# Designing a minibinder for a THAP4-like beta-barrel

The target is a THAP4-like heme-binding beta-barrel domain-containing protein from Mesangiospermae.

Target sequence: MVHPAVKPLSDLIGTWKGEGEGFFPTISSFNYSEELQFTHSPNKPVIAYSQKTWNLKSGQPMHSESGYWRPKPDGTIEVVIAQSTGLVEVQKGTYDMKEGVVKLKSELVGNASKVKEITRVFKVENCELSYAVEMATSLTDLQPHLTASLKKQALGCHLITGDITTYTTSQAHFLTNKYDTEC

Starting binder sequence: MTREQRAFYQRAAFALYLAFGDDEAEIRRRVKAQAREMGLGSPEFARSIDDLIREFLAKIRARR

Structure prediction before any mutation:
């Protein structure tokens, strides 16, 4: 019972685990582990989104965010996000599921006086998801801020309606194999 | 404060700077609160956080 507006993004639905790296000129680069979760309610044109990160080495909780992805059948999409720091984003853009890509640019960034723009690009293919976040601030023009590579977690439920299949076999991973698909 | 803890709290300070700007008092208060929630509330650790925030904001101001 996947809403027609959500159906093109069905590959995103599920839980994803992986690792990322963060950058900004005034701080040391850092690595994190991450869990992304995309869920939807039957017959609703919206995907619920949540994200949690931990310090890769120590396991200490770091950052989290949640929100809603609001796709339209014409290939446009709005994403609204609340970050645990209080920062809020209204992201708008497009998706092309032949390429497995979602491209977003912030229309509004609130509760963050030093942030001018945030862009987000997600790429999903099979059981692999990657993203890149760029950020412009009062200190820098738009430049790389976060990158991550994640694998879809096998939960014993391989279909969310339609033809989505979650595999447990490992494939070459962009960054690491720490989060191989579970059986 | 270990090297890993320092990197962690530098990122926390950075996120708060993006939200609250050059509000040193608010950034210090929130970073210390986070440290206490993780069991790192000793007076010695709090002083380390104060030093870290002062150094972080000095780097920010130097880049303007």
């Amino acid at each position: 019972m996947v809403h027609p507006a959500v159906k093109p993004l069905s590959d995103l639905i599920g839980t994803w685990k992986g690792e990322g790296e963060g950058f900004f000129p005034t701080i040391s680069s850092f690595n994190y582990s991450e869990e992304l979760q995309f869920t939807h309610s039957p017959n609703k044109p919206v995907i619920a989104y949540s994200q949690k990160t931990w310090n890769l080495k120590s396991g200490q909780p770091m950052h989290s965010e949640s929100g809603y992805w609001r796709p339209k059948p014409d290939g446009t999409i709005e994403v609204v996000i609340a970050q645990s720091t209080g920062l809020v984003e209204v992201q708008k853009g497009t998706y092309d599921m032949k390429e497995g890509v979602v491209k977003l640019k912030s229309e509004l960034v609130g509760n963050a006086s030093k942030v001018k723009e945030i862009t987000r690009v997600f790429k999903v293919e099979n059981c692999e998801l990657s993203y890149a976040v760029e950020m412009a601030t009062s200190l820098t023009d738009l430049q790389p801020h976060l990158t991550a590579s994640l694998k879809k977690q096998a939960l014993g439920c391989h279909l969310i309606t339609g033809d989505i299949t979650t595999y447990t076999t490992s494939q070459a991973h962009f960054l690491t194999n720490k989060y191989d698909t579970e059986c | 404060m270990t090297r890993e803890q320092r990197a962690f709290y530098q990122r926390a300070a950075f996120a708060l700077y993006l939200a609250f700007g050059d509000d040193e008092a608010e950034i210090r208060r929130r970073v210390k609160a986070q440290a206490r929630e993780m069991g790192l509330g000793s007076p010695e650790f709090a002083r380390s956080i104060d030093d870290l925030i002062r150094e972080f904001l000095a780097k920010i101001r130097a880049r303007r």

Every structure and every effect on binding described here is computed, not measured in an experiment.

## The binder's helices

If Phe14Tyr + Ile60Tyr were made, would you predict a stronger or weaker binder?

Weaker, by prediction, so the starting design remains the current lead. The substitutions add a hydroxyl in binder helix 1 and an aromatic ring in helix 3. Neither design is placed reliably on the target, so contacts cannot explain the loss.

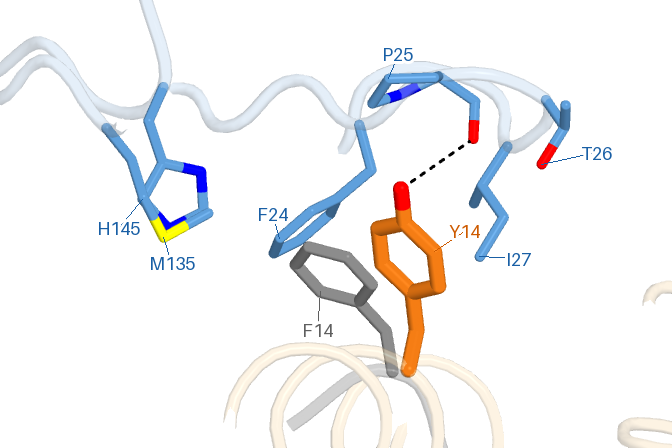
Phe14Tyr near target Phe24, Ile27 and Met135, with the old side chain gray, the new one orange and target residues blue. The close-ups each come from a single predicted structure, whose polar contacts are dashed; the text counts only contacts that most of the models share.

Is Met38Leu + Ile60Val expected to enhance or reduce affinity?

It is expected to do neither, and is not kept. These conservative substitutions in helices 2 and 3 preserve hydrophobic character, which may be why little changes. The binding mode stays uncertain.

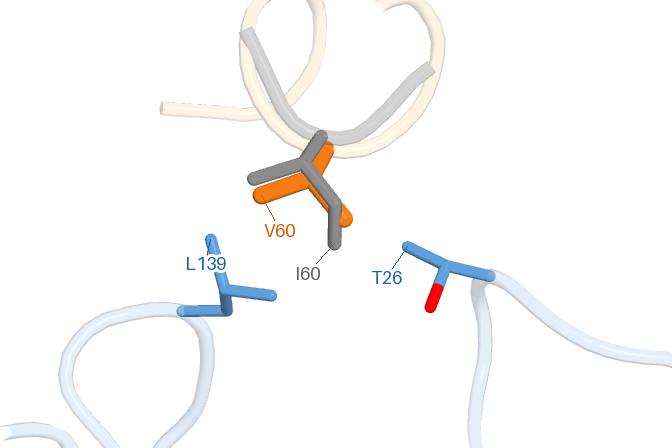
Ile60Val with target Thr26 and Leu139.

Can you tell whether Ala15Tyr + Leu18Asp damages the modelled interface?

Yes, predicted binding suffers, and the pair is dropped. Helix 1 gains bulk at position 15 and trades a hydrophobic side chain for a negative charge at 18. Without a dependable complex, either could be responsible.

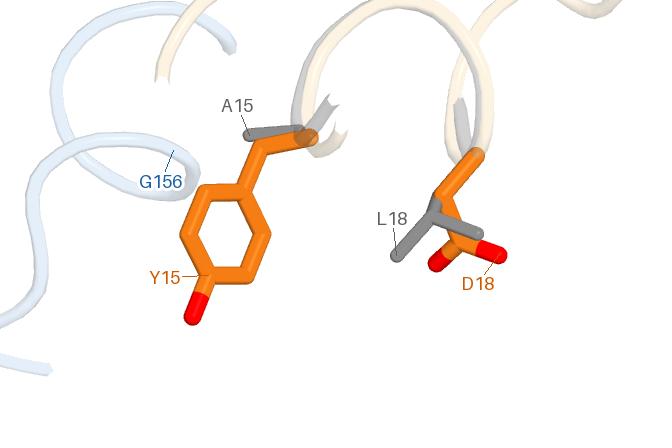
Ala15Tyr + Leu18Asp with target Gly156, the old binder overlaid on the new pose.

Is the Glu4Ile + Arg11Lys mutant predicted to bind more tightly than the current lead?

No, computed binding is weaker, and the lead stands. Binder position 4 loses its negative charge, while position 11 stays positive but gives up its guanidinium group. Their partners on the target are unresolved.

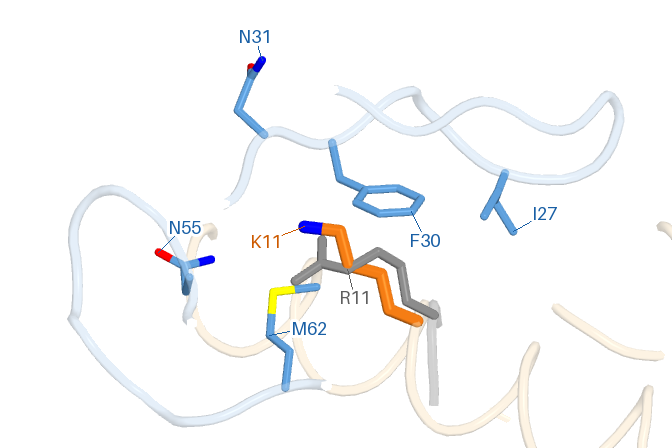
Arg11Lys with target Ile27, Phe30, Asn55 and Met62.

How should Asp22Trp + Phe56Lys rank against the current lead in predicted binding?

Below it, so neither substitution is retained. An acidic binder loop residue becomes a large aromatic, and an aromatic in helix 3 becomes charged. The placement is too doubtful to show which matters.

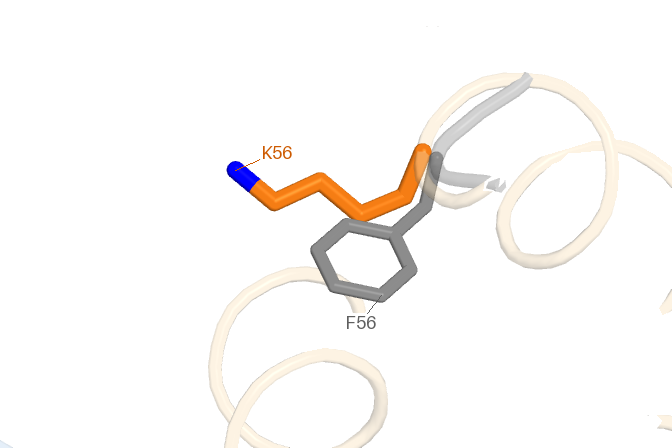
Phe56Lys, with the old binder overlaid on the new pose and no target residue near enough to draw.

## The far end of helix 1, with helices 2 and 3

If Tyr17Glu + Ile60His were made, would you expect a stronger or weaker binder?

The prediction is weaker, and the mutant is set aside. An acid replaces the ring at binder position 17, and an imidazole replaces the branched hydrocarbon at 60. No trustworthy contacts account for the result.

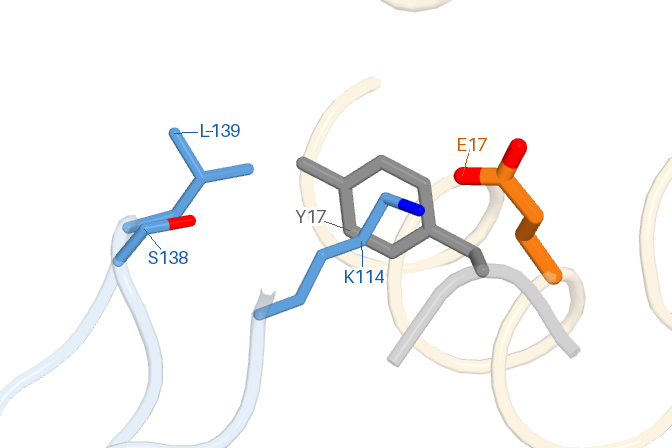
Tyr17Glu with target Lys114, Ser138 and Leu139.

Is Phe14Glu + Leu18Glu expected to be affinity-enhancing or affinity-reducing?

It is expected to be reducing, and is discarded. Two hydrophobic binder residues a helical turn apart both become acidic. Burying carboxylates is costly, so this face may lose a useful packing surface, though no settled pose supports that inference.

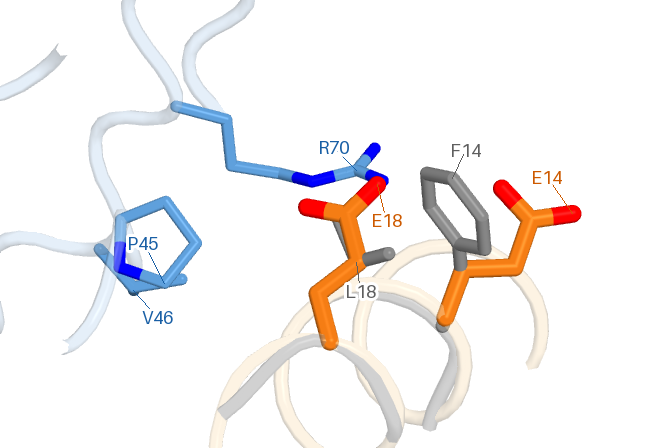
Phe14Glu + Leu18Glu with target Pro45, Val46 and Arg70, the old binder superimposed on the new pose.

Would you say that Ala15Asn + Gln34Phe harms the interface?

No, binding is predicted to hold, although the mutant does not displace the lead. Helix 1 gains an amide and helix 2 exchanges one for a ring, leaving the binder's orientation undetermined.

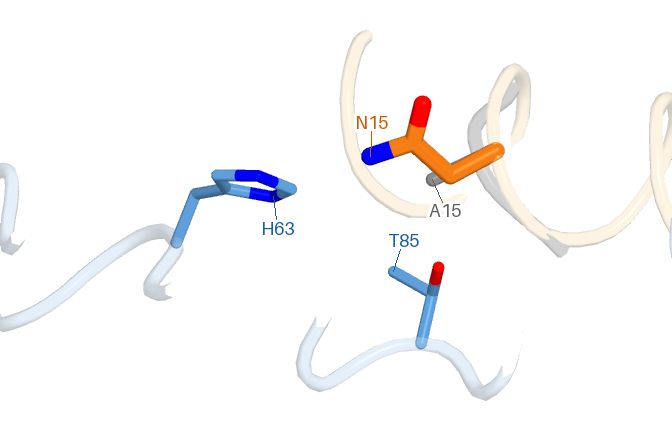
Ala15Asn with target His63 and Thr85.

Does Leu18Ile + Met38Ile give tighter modelled binding than the current lead?

No, modelled binding is weaker, so the lead is unchanged. Both binder positions stay hydrophobic but become beta-branched, a shape that helices generally accommodate less well. The uncertain docking leaves the actual cause open.

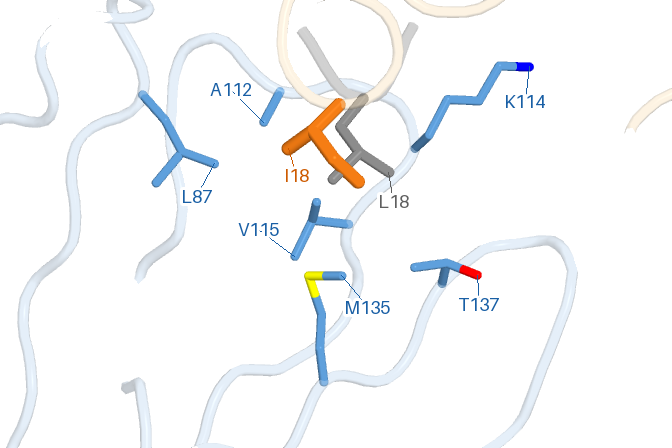
Leu18Ile with target Lys114, Val115, Met135 and Thr137.

Where should Leu18Tyr + Lys59Thr rank against the current lead?

Below it in predicted binding, and it is not carried forward. Again, there are no reliable contacts. Aspartate, glutamate, isoleucine and tyrosine at binder position 18 all accompany losses, suggesting a preference for leucine, but each comes with a second substitution.

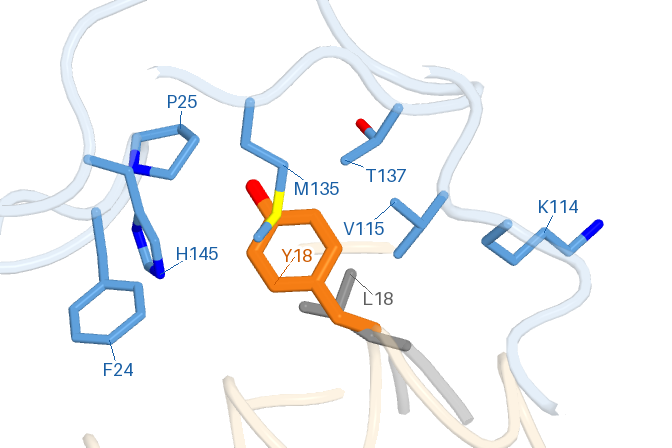
Leu18Tyr with target Phe24, Lys114, Val115 and Met135.

If Phe14Ile + Tyr17Gln were made, would you call the predicted binding stronger or weaker?

Weaker, and the starting design stays ahead. Helix 1 loses two aromatic rings, one to an aliphatic side chain and one to an amide. The model is too uncertain to tie the loss to either.

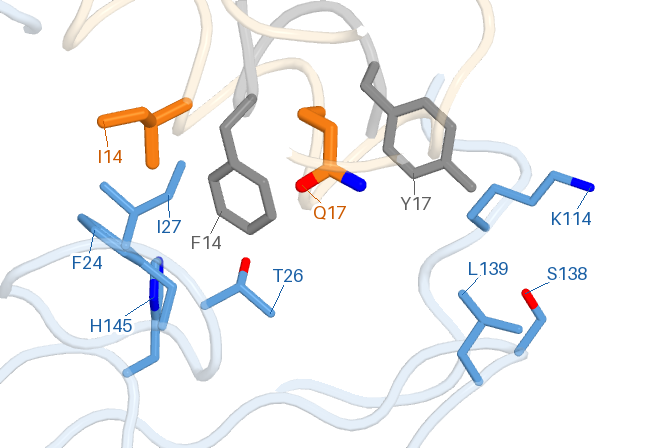
Phe14Ile + Tyr17Gln with target Phe24, Ile27, Lys114 and Leu139.

## Around target Ile27 and Phe30

Is Arg11Phe + Gln34Asn expected to raise or lower affinity?

Neither is expected, and the pair is not adopted. Binder position 11 swaps a positive charge for a ring, and the amide side chain at 34 shortens. A clear binding mode still does not emerge.

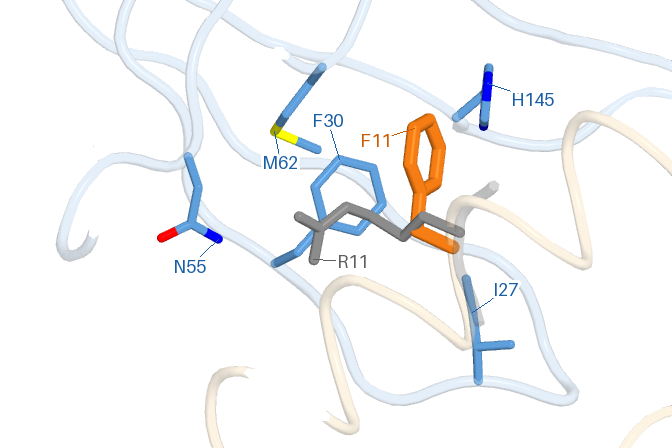
Arg11Phe with target Ile27, Phe30 and Met62.

Can you tell whether Arg11Phe + Ile60Gln damages the interface?

No, predicted binding benefits greatly, and this mutant becomes the current lead. The binder now takes a well-defined position. Its Phe11 rests against target Phe30 and Met62, nonpolar strand residues that plausibly suit a ring better than a charge. Binder Gln60 lies against target Thr26 and forms a hydrogen bond with it, which an isoleucine side chain cannot do.

Arg11Phe brings no gain alongside Gln34Asn, so the ring does not guarantee improvement. Gln60 may supply the benefit, the two may cooperate, or Asn34 may mask the ring's effect.

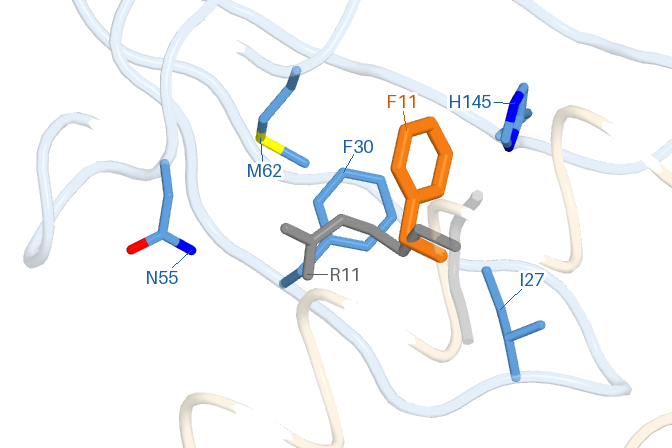
Arg11Phe with target Ile27, Phe30, Asn55, Met62 and His145.

Is the Ala7Arg + Phe14Val mutant predicted to bind more tightly than the current lead?

Yes, far more tightly by prediction, and it takes over as lead. Binder Ala7 only grazes target Ser29, whereas the longer Arg7 hydrogen-bonds to that residue's backbone and lies against target Phe30. Binder Phe14 touches target Phe24, Ile27 and Met135, while Val14 keeps just Phe24.

Elsewhere, binder Phe8 gains packing with target Phe30, and binder Phe11 with target Gly22 and Phe23. The salt bridge from binder Glu4 to target Lys57 disappears, as does binder Gln60's packing against target Thr26. The smaller valine may let helix 1 settle differently, or arginine may draw it in; their contributions cannot be separated.

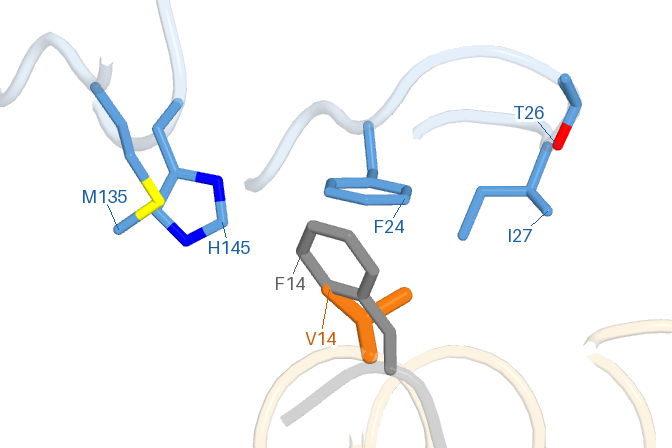
Phe14Val with target Phe24, Ile27 and Met135.

## Target Asn55 to Met62

How should Glu4Asn + Met38Ala rank against the current lead?

Above it in predicted binding, so both substitutions are carried forward. Binder Glu4 leans on target Lys57 without a salt bridge. Asn4 preserves that packing, and its neutral amide adds a hydrogen bond to target Asn55. Binder Ala38 still touches target Gln60, as methionine does.

Unchanged binder Gln34 gains hydrogen bonds to the backbone of target Pro61 and Met62, perhaps because alanine lets helix 2 approach, though neither substitution is tested alone. The improvement comes despite losing the hydrogen bond from binder Arg7 to target Ser29 and the salt bridge from binder Asp22 to target Lys114.

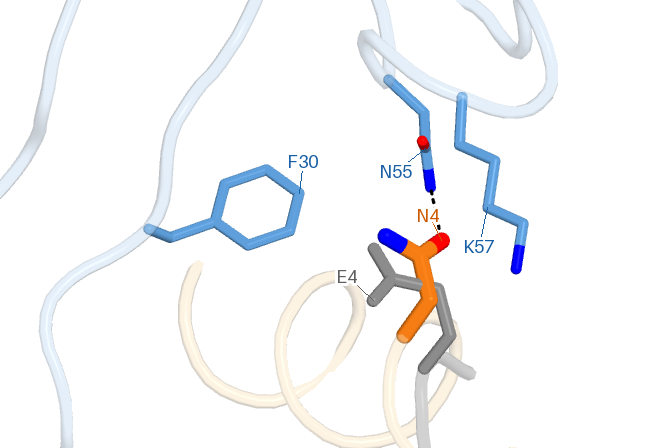
Glu4Asn with target Phe30, Asn55 and Lys57.

If Gln34Lys + Ala46Arg were made, would you predict a stronger or weaker binder?

Neither; predicted binding is comparable, and the lead stays. Binder Lys34 retains the hydrogen bonds from its own backbone to target Gln60 and to the backbone of target Met62, but loses that to Pro61. Binder position 46 makes no lasting target contact as alanine or arginine. The salt bridge between binder Asp22 and target Lys114 returns, possibly offsetting the lost bond.

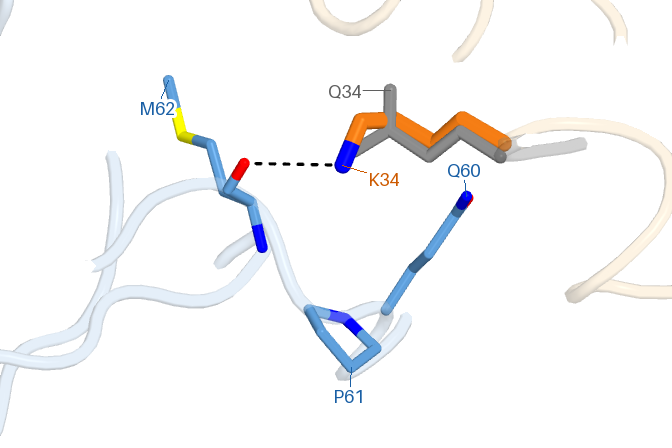
Gln34Lys with target Gln60, Pro61 and Met62.

## The whole interface

The best design carries Glu4Asn + Ala7Arg + Arg11Phe + Phe14Val + Met38Ala + Ile60Gln. It is predicted to bind far better than the start, with a confidently modelled interface.

Final binder sequence: MTRNQRRFYQFAAVALYLAFGDDEAEIRRRVKAQAREAGLGSPEFARSIDDLIREFLAKQRARR

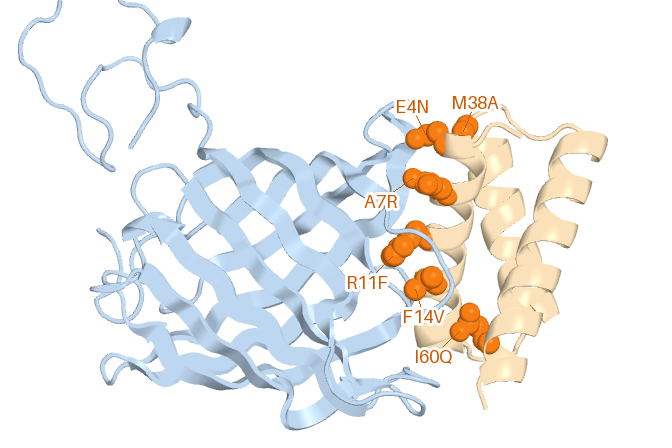
The final complex, with the target pale blue, the binder pale orange and side chains that differ from the start as orange spheres.

The predictions favor a largely hydrophobic face on binder helix 1. Its aromatic Phe8 and Phe11 both meet target Phe30 and Met62, while its compact Val14, aromatic Tyr17 and aliphatic Leu18 gather around target Phe24. Binder Leu18 also reaches target Val115 and Met135, and the backbone at binder positions 18 and 19 hydrogen-bonds to the target's Ser113 to Lys114 loop. From helix 3, Phe56 covers target Phe24 and Ile27.

Around this core, the favored design uses neutral amides: binder Asn4 for target Asn55, binder Gln34 for the target's Pro61 and Met62 backbone, and binder Gln60 for target Thr26. A long arginine at binder position 7 and a small alanine at 38 accompany them. Salt bridges appear less important, since predicted binding improves even as some are lost.

The predictions argue against acids at binder positions 14, 17 and 18, replacing Leu18, lysine at 56, and rings at 60. Because every mutant changes two residues, and those losses involve uncertain poses, these cautions remain tentative.